# Designing a minibinder for a Paenibacillus copper amine oxidase-like protein

The target is a copper amine oxidase-like protein from Paenibacillus, possibly a single domain of it: MTKYRRYLVRGLGVLLAAMFLMRAAGQEARLTSDEIQALRAVYPLYTNDPPHALVGNMPFRVAVALDAGTFAEVEIINARRTPSVYGYDAIVHWHIRGPRLPERVELFSIEYGWEPPLKPGMRIIAVLLESNAKRLAGQYPIVWHLAYYVTDDGYVLSTRDDDFSAAMNGRRAGRLVDEIRRIPPKP

The starting binder has 63 residues: SDIKLVQFFVETVSGKAKTVVVEIEADSVAVSAVPKKDDDGKDVLAVTVRDKDGNEHIQIIPL

In silico complex, binder last:
């Protein structure tokens, strides 16, 4: 009886260790370049960067260290077009870092010359910081170079192809979340 | 005339992150945005806008 119980405990320990190692290996998984290219039909690059966005190229790690707002995963519920902006109703699924947000938020993007890339059911990880504009009060601009699509299978894809947004491209969403949480605040 | 919105995401001279949305005339373009301090030492954004005639004007936006 004691002999069989000891084997059962050792067997459970090996099984639990194997399951833990399989989960850790899954977190290291990365999409191939071909897989990313195929996904761009659904998760397009944001190529209509405004000409005045030169100052908006704050590096991702700098934005995190400055506590540039709330980093969260959100799901788009509804999308609407106005003459000046595309608006989105969204649900906050995961609060990653920064001040707490309401469960439901309104987002917007200023987009000229192309259809908005976000549709109902799509998820993004983004930094949310209210703008100074009174007529947009309570709404969060999407900071595209700091935003990532989250695929149905839990991978992240950059919205732009510049150096600092591309580092997480094709990685598991948990890798991006870990990076956001790990960066120390700037003094 | 019609307006359009332009957006900046800047690190201020004081080292803070700010999102700034500015209204400009629809046929104008923002050609630069520079974080500065005003005469009182407060953070501002100096936005240079080129109008349809090619004239440049500076807007000072508090941060």
């Amino acid at each position: 009886m004691t002999k069989y119980r000891r084997y059962l405990v050792r067997g459970l320990g090996v099984l639990l260790a194997a399951m833990f190692l399989m989960r850790a290996a899954g977190q290291e998984a990365r999409l191939t370049s071909d897989e990313i290219q195929a996904l761009r039909a659904v998760y397009p690059l944001y190529t209509n960067d405004p000409p005045h966005a030169l100052v908006g190229n704050m590096p991702f790690r700098v934005a995190v260290a400055l506590d540039a707002g709330t980093f969260a995963e959100v799901e788009i519920i509804n999308a609407r077009r106005t003459p000046s902006v595309y608006g989105y109703d969204a649900i906050v699924h995961w609060h990653i870092r920064g001040p707490r947000l309401p469960e439901r938020v309104e987002l917007f993007s200023i987009e000229y010359g192309w259809e908005p890339p976000l549709k109902p059911g799509m998820r993004i990880i983004a930094v949310l910081l209210e703008s100074n504009a009174k007529r947009l009060a309570g709404q969060y601009p999407i900071v595209w170079h700091l935003a990532y699509y989250v695929t149905d299978d839990g991978y992240v894809l950059s919205t732009r192809d510049d150096d600092f947004s591309a580092a997480m491209n094709g990685r598991r969403a948990g890798r991006l979340v870990d990076e956001i949480r790990r960066i120390p605040p700037k003094p | 005339s019609d307006i359009k919105l332009v957006q900046f995401f800047v690190e201020t001279v004081s080292g803070k992150a700010k999102t700034v949305v500015v209204e400009i005339e629809a046929d104008s373009v923002a050609v630069s945005a520079v974080p500065k301090k005003d005469d009182d030492g407060k953070d501002v954004l100096a936005v240079t806008v080129r109008d349809k005639d090619g004239n440049e004007h500076i807007q000072i936006i508090p941060l």

Three binder strands meet the site. The first rests on a largely nonpolar surface that includes the target's Val55, Met58, Ile110 and Val143, the second runs past Ser131 to Arg135, and the third lies by His52 and Val55. Below, residues numbered up to 33 are the binder's, and those from 50 upward are the target's. All structures, and all verdicts on binding, are computed rather than measured.

## The first strand and its neighbors

Phe9 to Leu in the first strand, with Ala33 to Met in the third, is predicted to leave binding about as it is. Phe9 packs against Met58, Ala68, Val143, His145 and Leu146, whereas the smaller leucine keeps only Met58. Met33 loses alanine's contact with Val55. The contacts do not explain why these losses cost so little, and the starting design stays.

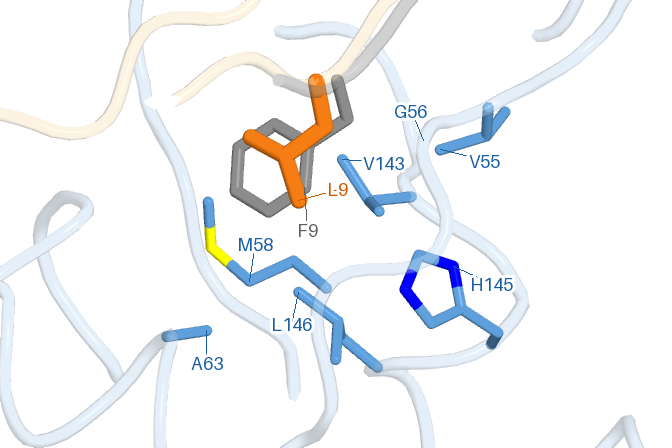
Phe9 to Leu near Met58, Val143 and Leu146, with the old side chain gray, the new one orange and target residues blue. Each close-up shows one of several predicted models, with close polar atoms joined by dashes; some don't hold up in repeat predictions, and the text doesn't count them.

The modelled interface for Leu5 to Trp, with Gly15 to Tyr in the second strand, is likely on a par with the start. Tryptophan keeps leucine's packing on Ser84 and Ile110 and adds Val85 and Leu136, but the backbone hydrogen bond to Tyr112 goes. Tyr15 only grazes Leu66 and Lys186. Neither is kept.

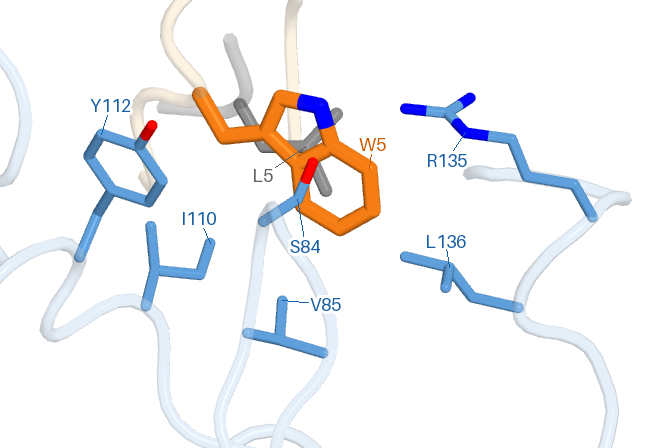
Leu5 to Trp among Ser84, Val85, Ile110 and Leu136.

With Leu5 to Asp and third-strand Ala30 to Glu in place, predicted binding stays level. Asp5 retains Ile110 and forms a salt bridge with Arg135, which may offset losing Ser84 and the Tyr112 bond. Glu30 merely brushes His52, where alanine packed. The starting design remains.

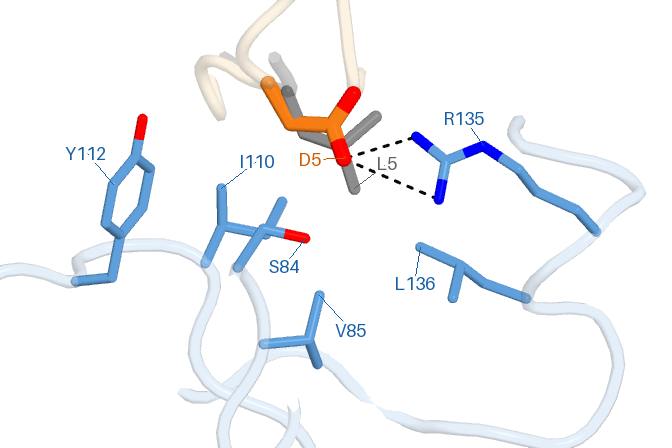
Leu5 to Asp beside Ile110 and Arg135.

Ala17 to Val in the second strand, with Ala30 to Val, is expected to make little difference to binding. Val17 adds Met58 to alanine's contacts with Leu66 and Ala68, and Val30 trades His52 for Leu54. The extra nonpolar bulk seems to fit without clear benefit and is not carried forward.

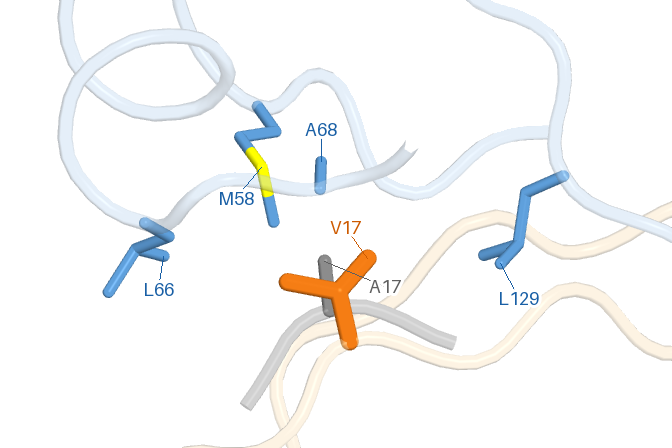
Ala17 to Val with Met58, Leu66 and Ala68.

## The second strand and the Pro141 surface

The computed interface for Val21 to Ser, with Ala33 to Leu, is likely worse than the starting one. Second-strand Val21 packs on Phe108 and Ala133 and makes a backbone hydrogen bond to Asn132, while Ala33 rests on Val55. This candidate has no reliable docked arrangement and is dropped. A small polar serine may cover the nonpolar patch poorly, though Leu33 could also contribute.

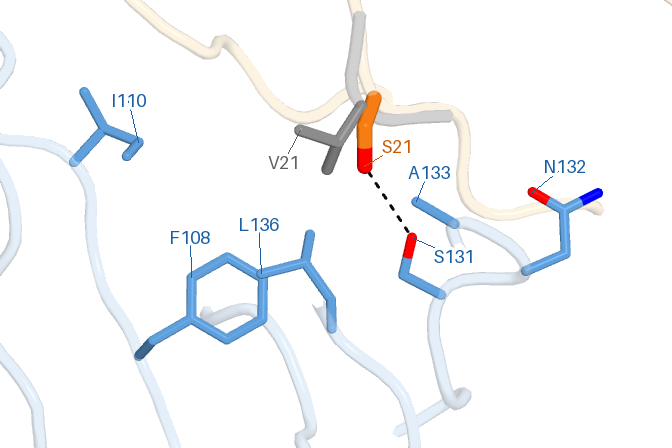
Val21 to Ser near Phe108, Asn132 and Ala133.

With Gln7 to His and Val10 to Leu in the first strand, predicted binding rises. Glutamine packs only on Pro141, while the histidine ring also reaches Ile110 and Val143. Leu10 keeps valine's contact with Val55. Val6 shifts from His52 to Pro51, and Phe8 and Ala30 also leave His52. Broader packing at position 7 is a plausible cause, although the replacements are not separated. This becomes the best design so far.

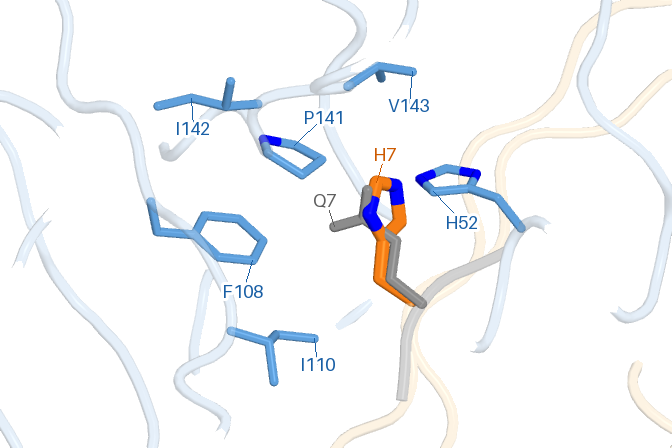
Gln7 to His against Ile110, Pro141 and Val143.

## The surface around Val55 and Met58

First-strand Phe8 to Leu, with second-strand Val20 to Gln, is predicted to weaken binding. Phe8 spans Pro51, Leu54 and Val55, and leucine loses Pro51. Gln20 hydrogen-bonds to Asn132, which valine hardly reached, but Val21 loses its backbone bond to that residue. Either loss might outweigh the new contacts, including backbone bonds from Leu5 and Thr19. Neither replacement is kept.

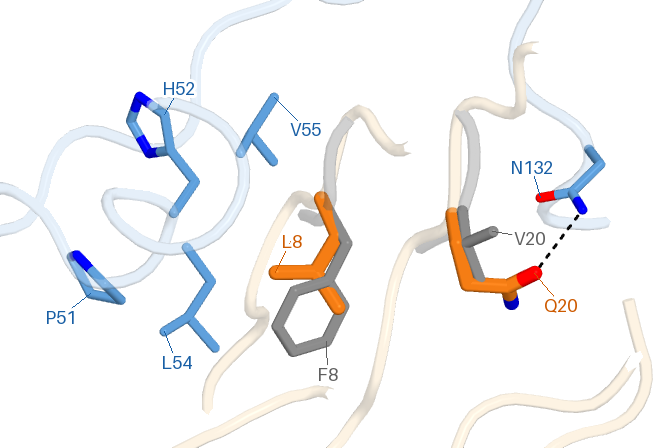
Phe8 to Leu and Val20 to Gln, with Pro51, Leu54, Val55 and Asn132.

The modelled interface for Phe9 to Glu, with second-strand Glu23 to Arg, is likely far worse than that of the best design so far. No trustworthy pose emerges, and the candidate is dropped. Glutamate would bring charge to Met58, Ala68, Val143 and Leu146, where the ring sits, and arginine would replace the salt bridge to Arg135 with like charges. Either could be damaging.

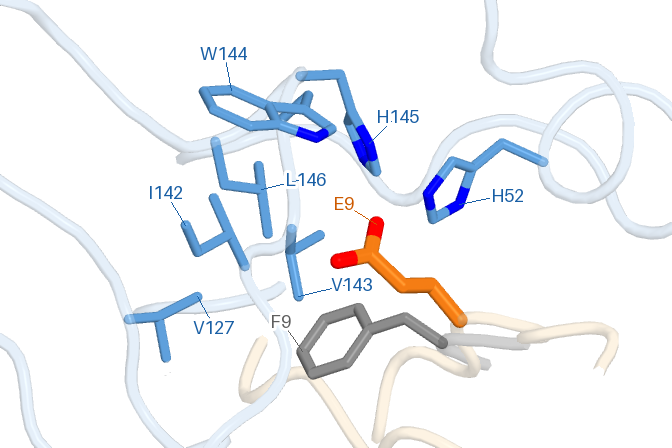
Phe9 to Glu, laid onto the earlier design's pose, near Val143, His145 and Leu146.

With Phe9 to Glu and Leu10 to Ser in place, predicted binding falls sharply. Again the binder cannot be placed with confidence, and the pair is discarded. Serine removes the nonpolar side chain that lay on Val55. Both Glu9 candidates fare badly while the Leu9 candidate holds level, which suggests that position 9 needs nonpolar character, though Glu9 is never tested alone.

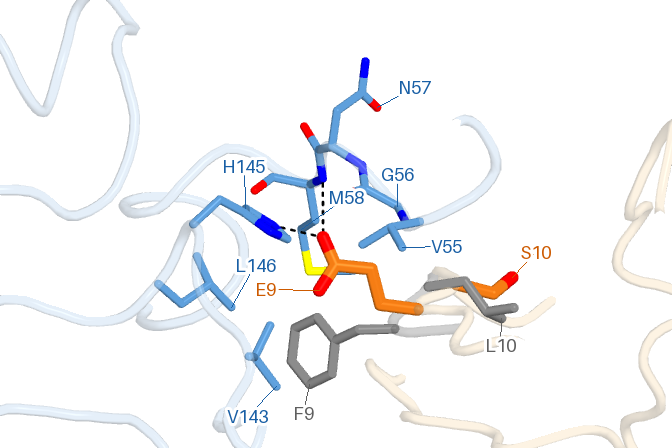
Phe9 to Glu and Leu10 to Ser near Val55, Met58 and Val143.

Leu10 to Tyr, with third-strand Ser32 to His, is expected to weaken binding. Tyrosine leaves Val55 and only skims Met58, perhaps because the ring fits poorly where leucine sat. His32 loses serine's faint contact with Leu54. Elsewhere, Val6 leaves Pro51 and Thr19 leaves Ser131. The best design so far is unchanged.

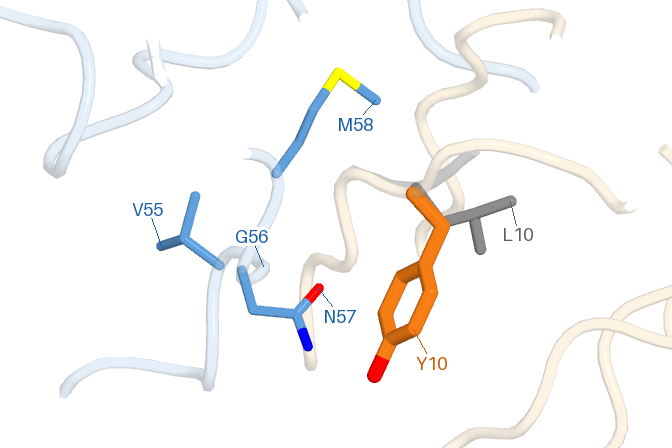
Leu10 to Tyr beside Val55 and Met58.

## Along the Leu129 to Asn132 loop

The computed interface for Leu10 to Met, with Val21 to Phe, is likely much worse than that of the best design so far. No dependable pose shows what becomes of the contacts with Val55, Phe108, Ala133 and Asn132, and the pair is dropped. Alongside the serine result, this suggests that position 21 suits a compact nonpolar side chain, although Met10 may share responsibility.

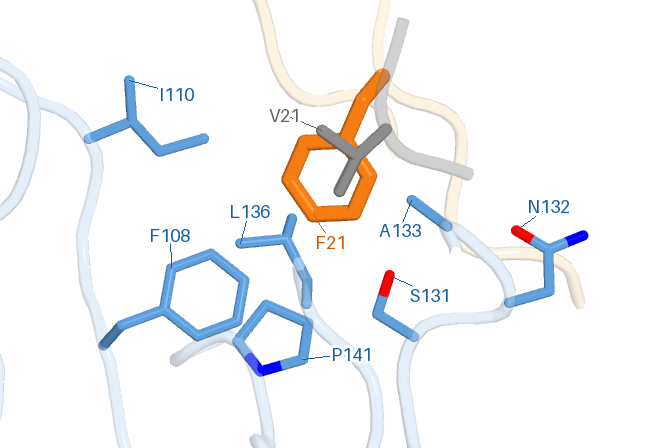
Val21 to Phe among Phe108, Asn132, Ala133 and Leu136.

With His7 to Leu and second-strand Thr19 to Asn in place, predicted binding rises greatly. Leu7 keeps Pro141 but loses Ile110 and Val143. Asn19 retains threonine's packing on Ser131 and Pro141, exchanges packing on Leu129 for a hydrogen bond to its backbone, and gains a backbone-to-backbone bond with Asn132. Phe9 also reaches Ala63 and Val127. The new bonds, which may fasten the strand to the loop, are the likelier explanation. Both replacements enter the best design so far.

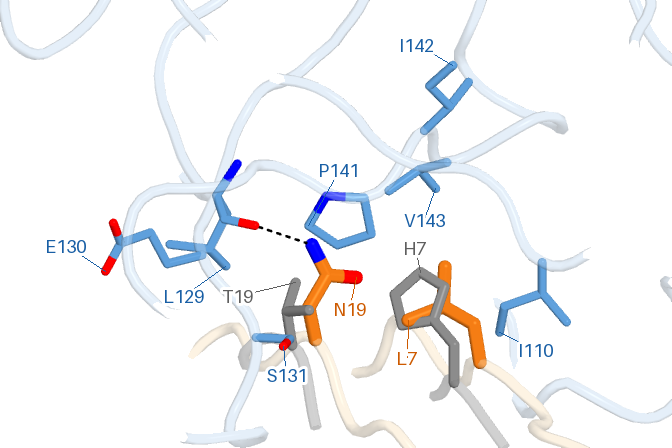
Thr19 to Asn and His7 to Leu, with Ile110, Leu129, Ser131 and Pro141.

## The third strand and the interface edges

Second-strand Lys18 to Arg, with Ala33 to Arg, is predicted to weaken binding. Like the residues they replace, the arginines scarcely reach Leu129 and Gly56, respectively. The binder's Ile24 gains packing on His52, so the contacts do not account for the decline. Neither replacement is kept.

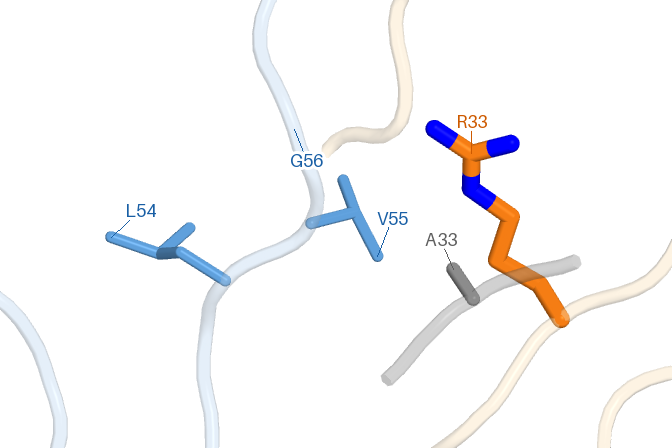
Ala33 to Arg near Leu54, Val55 and Gly56.

The modelled interface for Val31 to Trp and Ala33 to Leu, both in the third strand, is likely worse than that of the best design so far. Trp31 packs on His52, where valine only brushed Leu54, and Leu33 swaps a marginal contact with Gly56 for one with Val55. Nothing in these contacts explains the loss, and the pair is set aside.

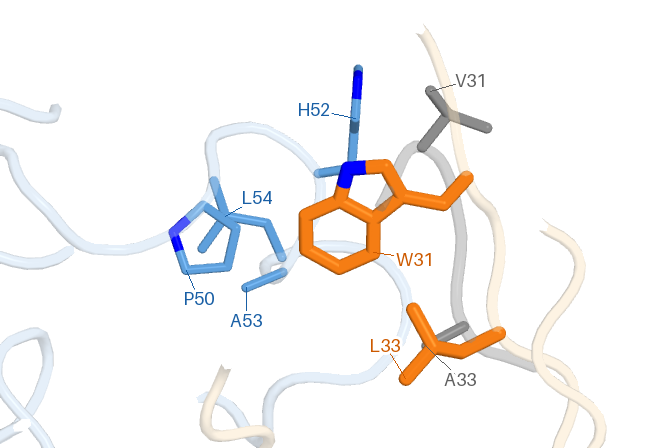
Val31 to Trp and Ala33 to Leu, with His52 and Leu54.

With Leu5 to Trp and Val20 to His in place, predicted binding drops steeply. Trp5 keeps Ser84, Ile110 and the Tyr112 bond and adds Val85, Arg135 and Leu136. His20, like valine, hardly meets Asn132, while Asn19 loses Pro141. Since Trp5 was tolerated earlier, His20 or a disturbance around Asn19 may be responsible, but the cause is unclear. The candidate is dropped.

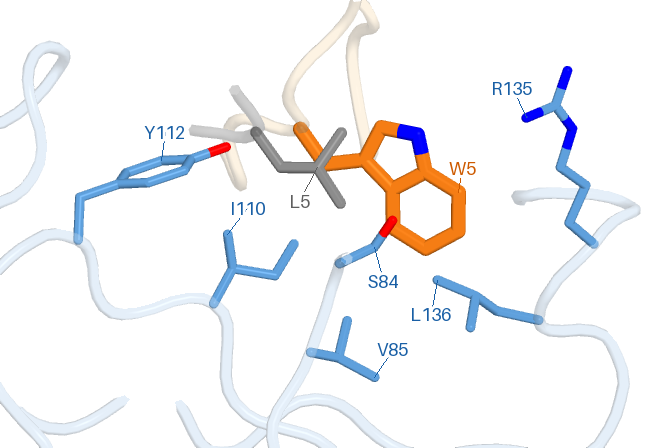
Leu5 to Trp with Val85, Ile110, Tyr112 and Leu136.

Leu7 to His, with third-strand Val29 to Glu, is expected to strengthen binding. His7 keeps Pro141, regains Ile110 and makes a backbone hydrogen bond to Tyr112. Val6 and Phe8 pick up Pro51 and Leu10 picks up Val55, while Phe9 lets go of Ala63 and Val127. Position 29 has no lasting target contact before or after, so histidine is the more apparent contributor, though glutamate could act indirectly. Both are kept.

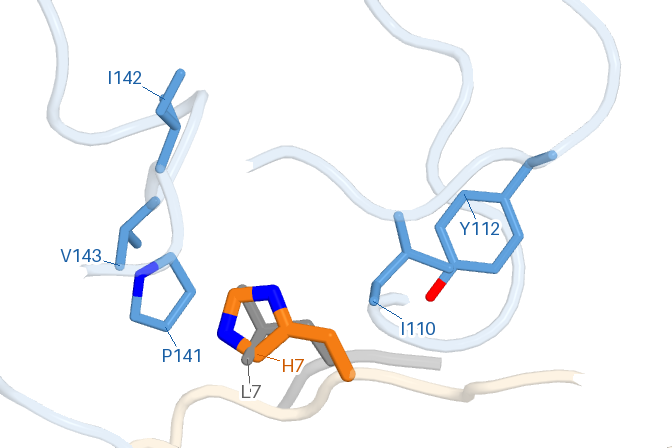
Leu7 to His with Ile110, Tyr112 and Pro141.

## What the target wants

This last candidate is the best overall, with a confidently modelled interface and predicted binding far better than the start: SDIKLVHFFLETVSGKAKNVVVEIEADSEAVSAVPKKDDDGKDVLAVTVRDKDGNEHIQIIPL

It carries Gln7 to His, Val10 to Leu, Thr19 to Asn and Val29 to Glu.

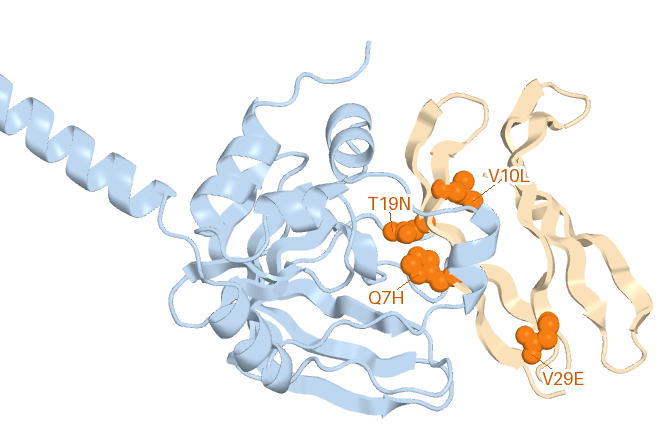
The final complex, target pale blue and binder pale orange, with side chains that differ from the start as orange spheres.

The predictions favor a largely nonpolar first strand: Phe8 over Pro51, Leu54 and Val55, Phe9 against Met58, Ala68, Val143 and Leu146, and leucine or valine at position 10 on Val55. Histidine suits position 7, between Ile110 and Pro141, while position 5 appears more permissive.

On the second strand, they favor Asn19 bonding to the Leu129 and Asn132 backbone, and compact Val21 against Phe108. Glu11 and Glu23 supply salt bridges to Lys186 and Arg135.

With the caution that every replacement comes paired, the predictions argue against negative charge at position 9, positive charge at 23, serine or phenylalanine at 21, and serine, tyrosine or methionine at 10. Larger polar residues at 20 and added bulk at 31 to 33 bring no predicted gain, even when they create contacts.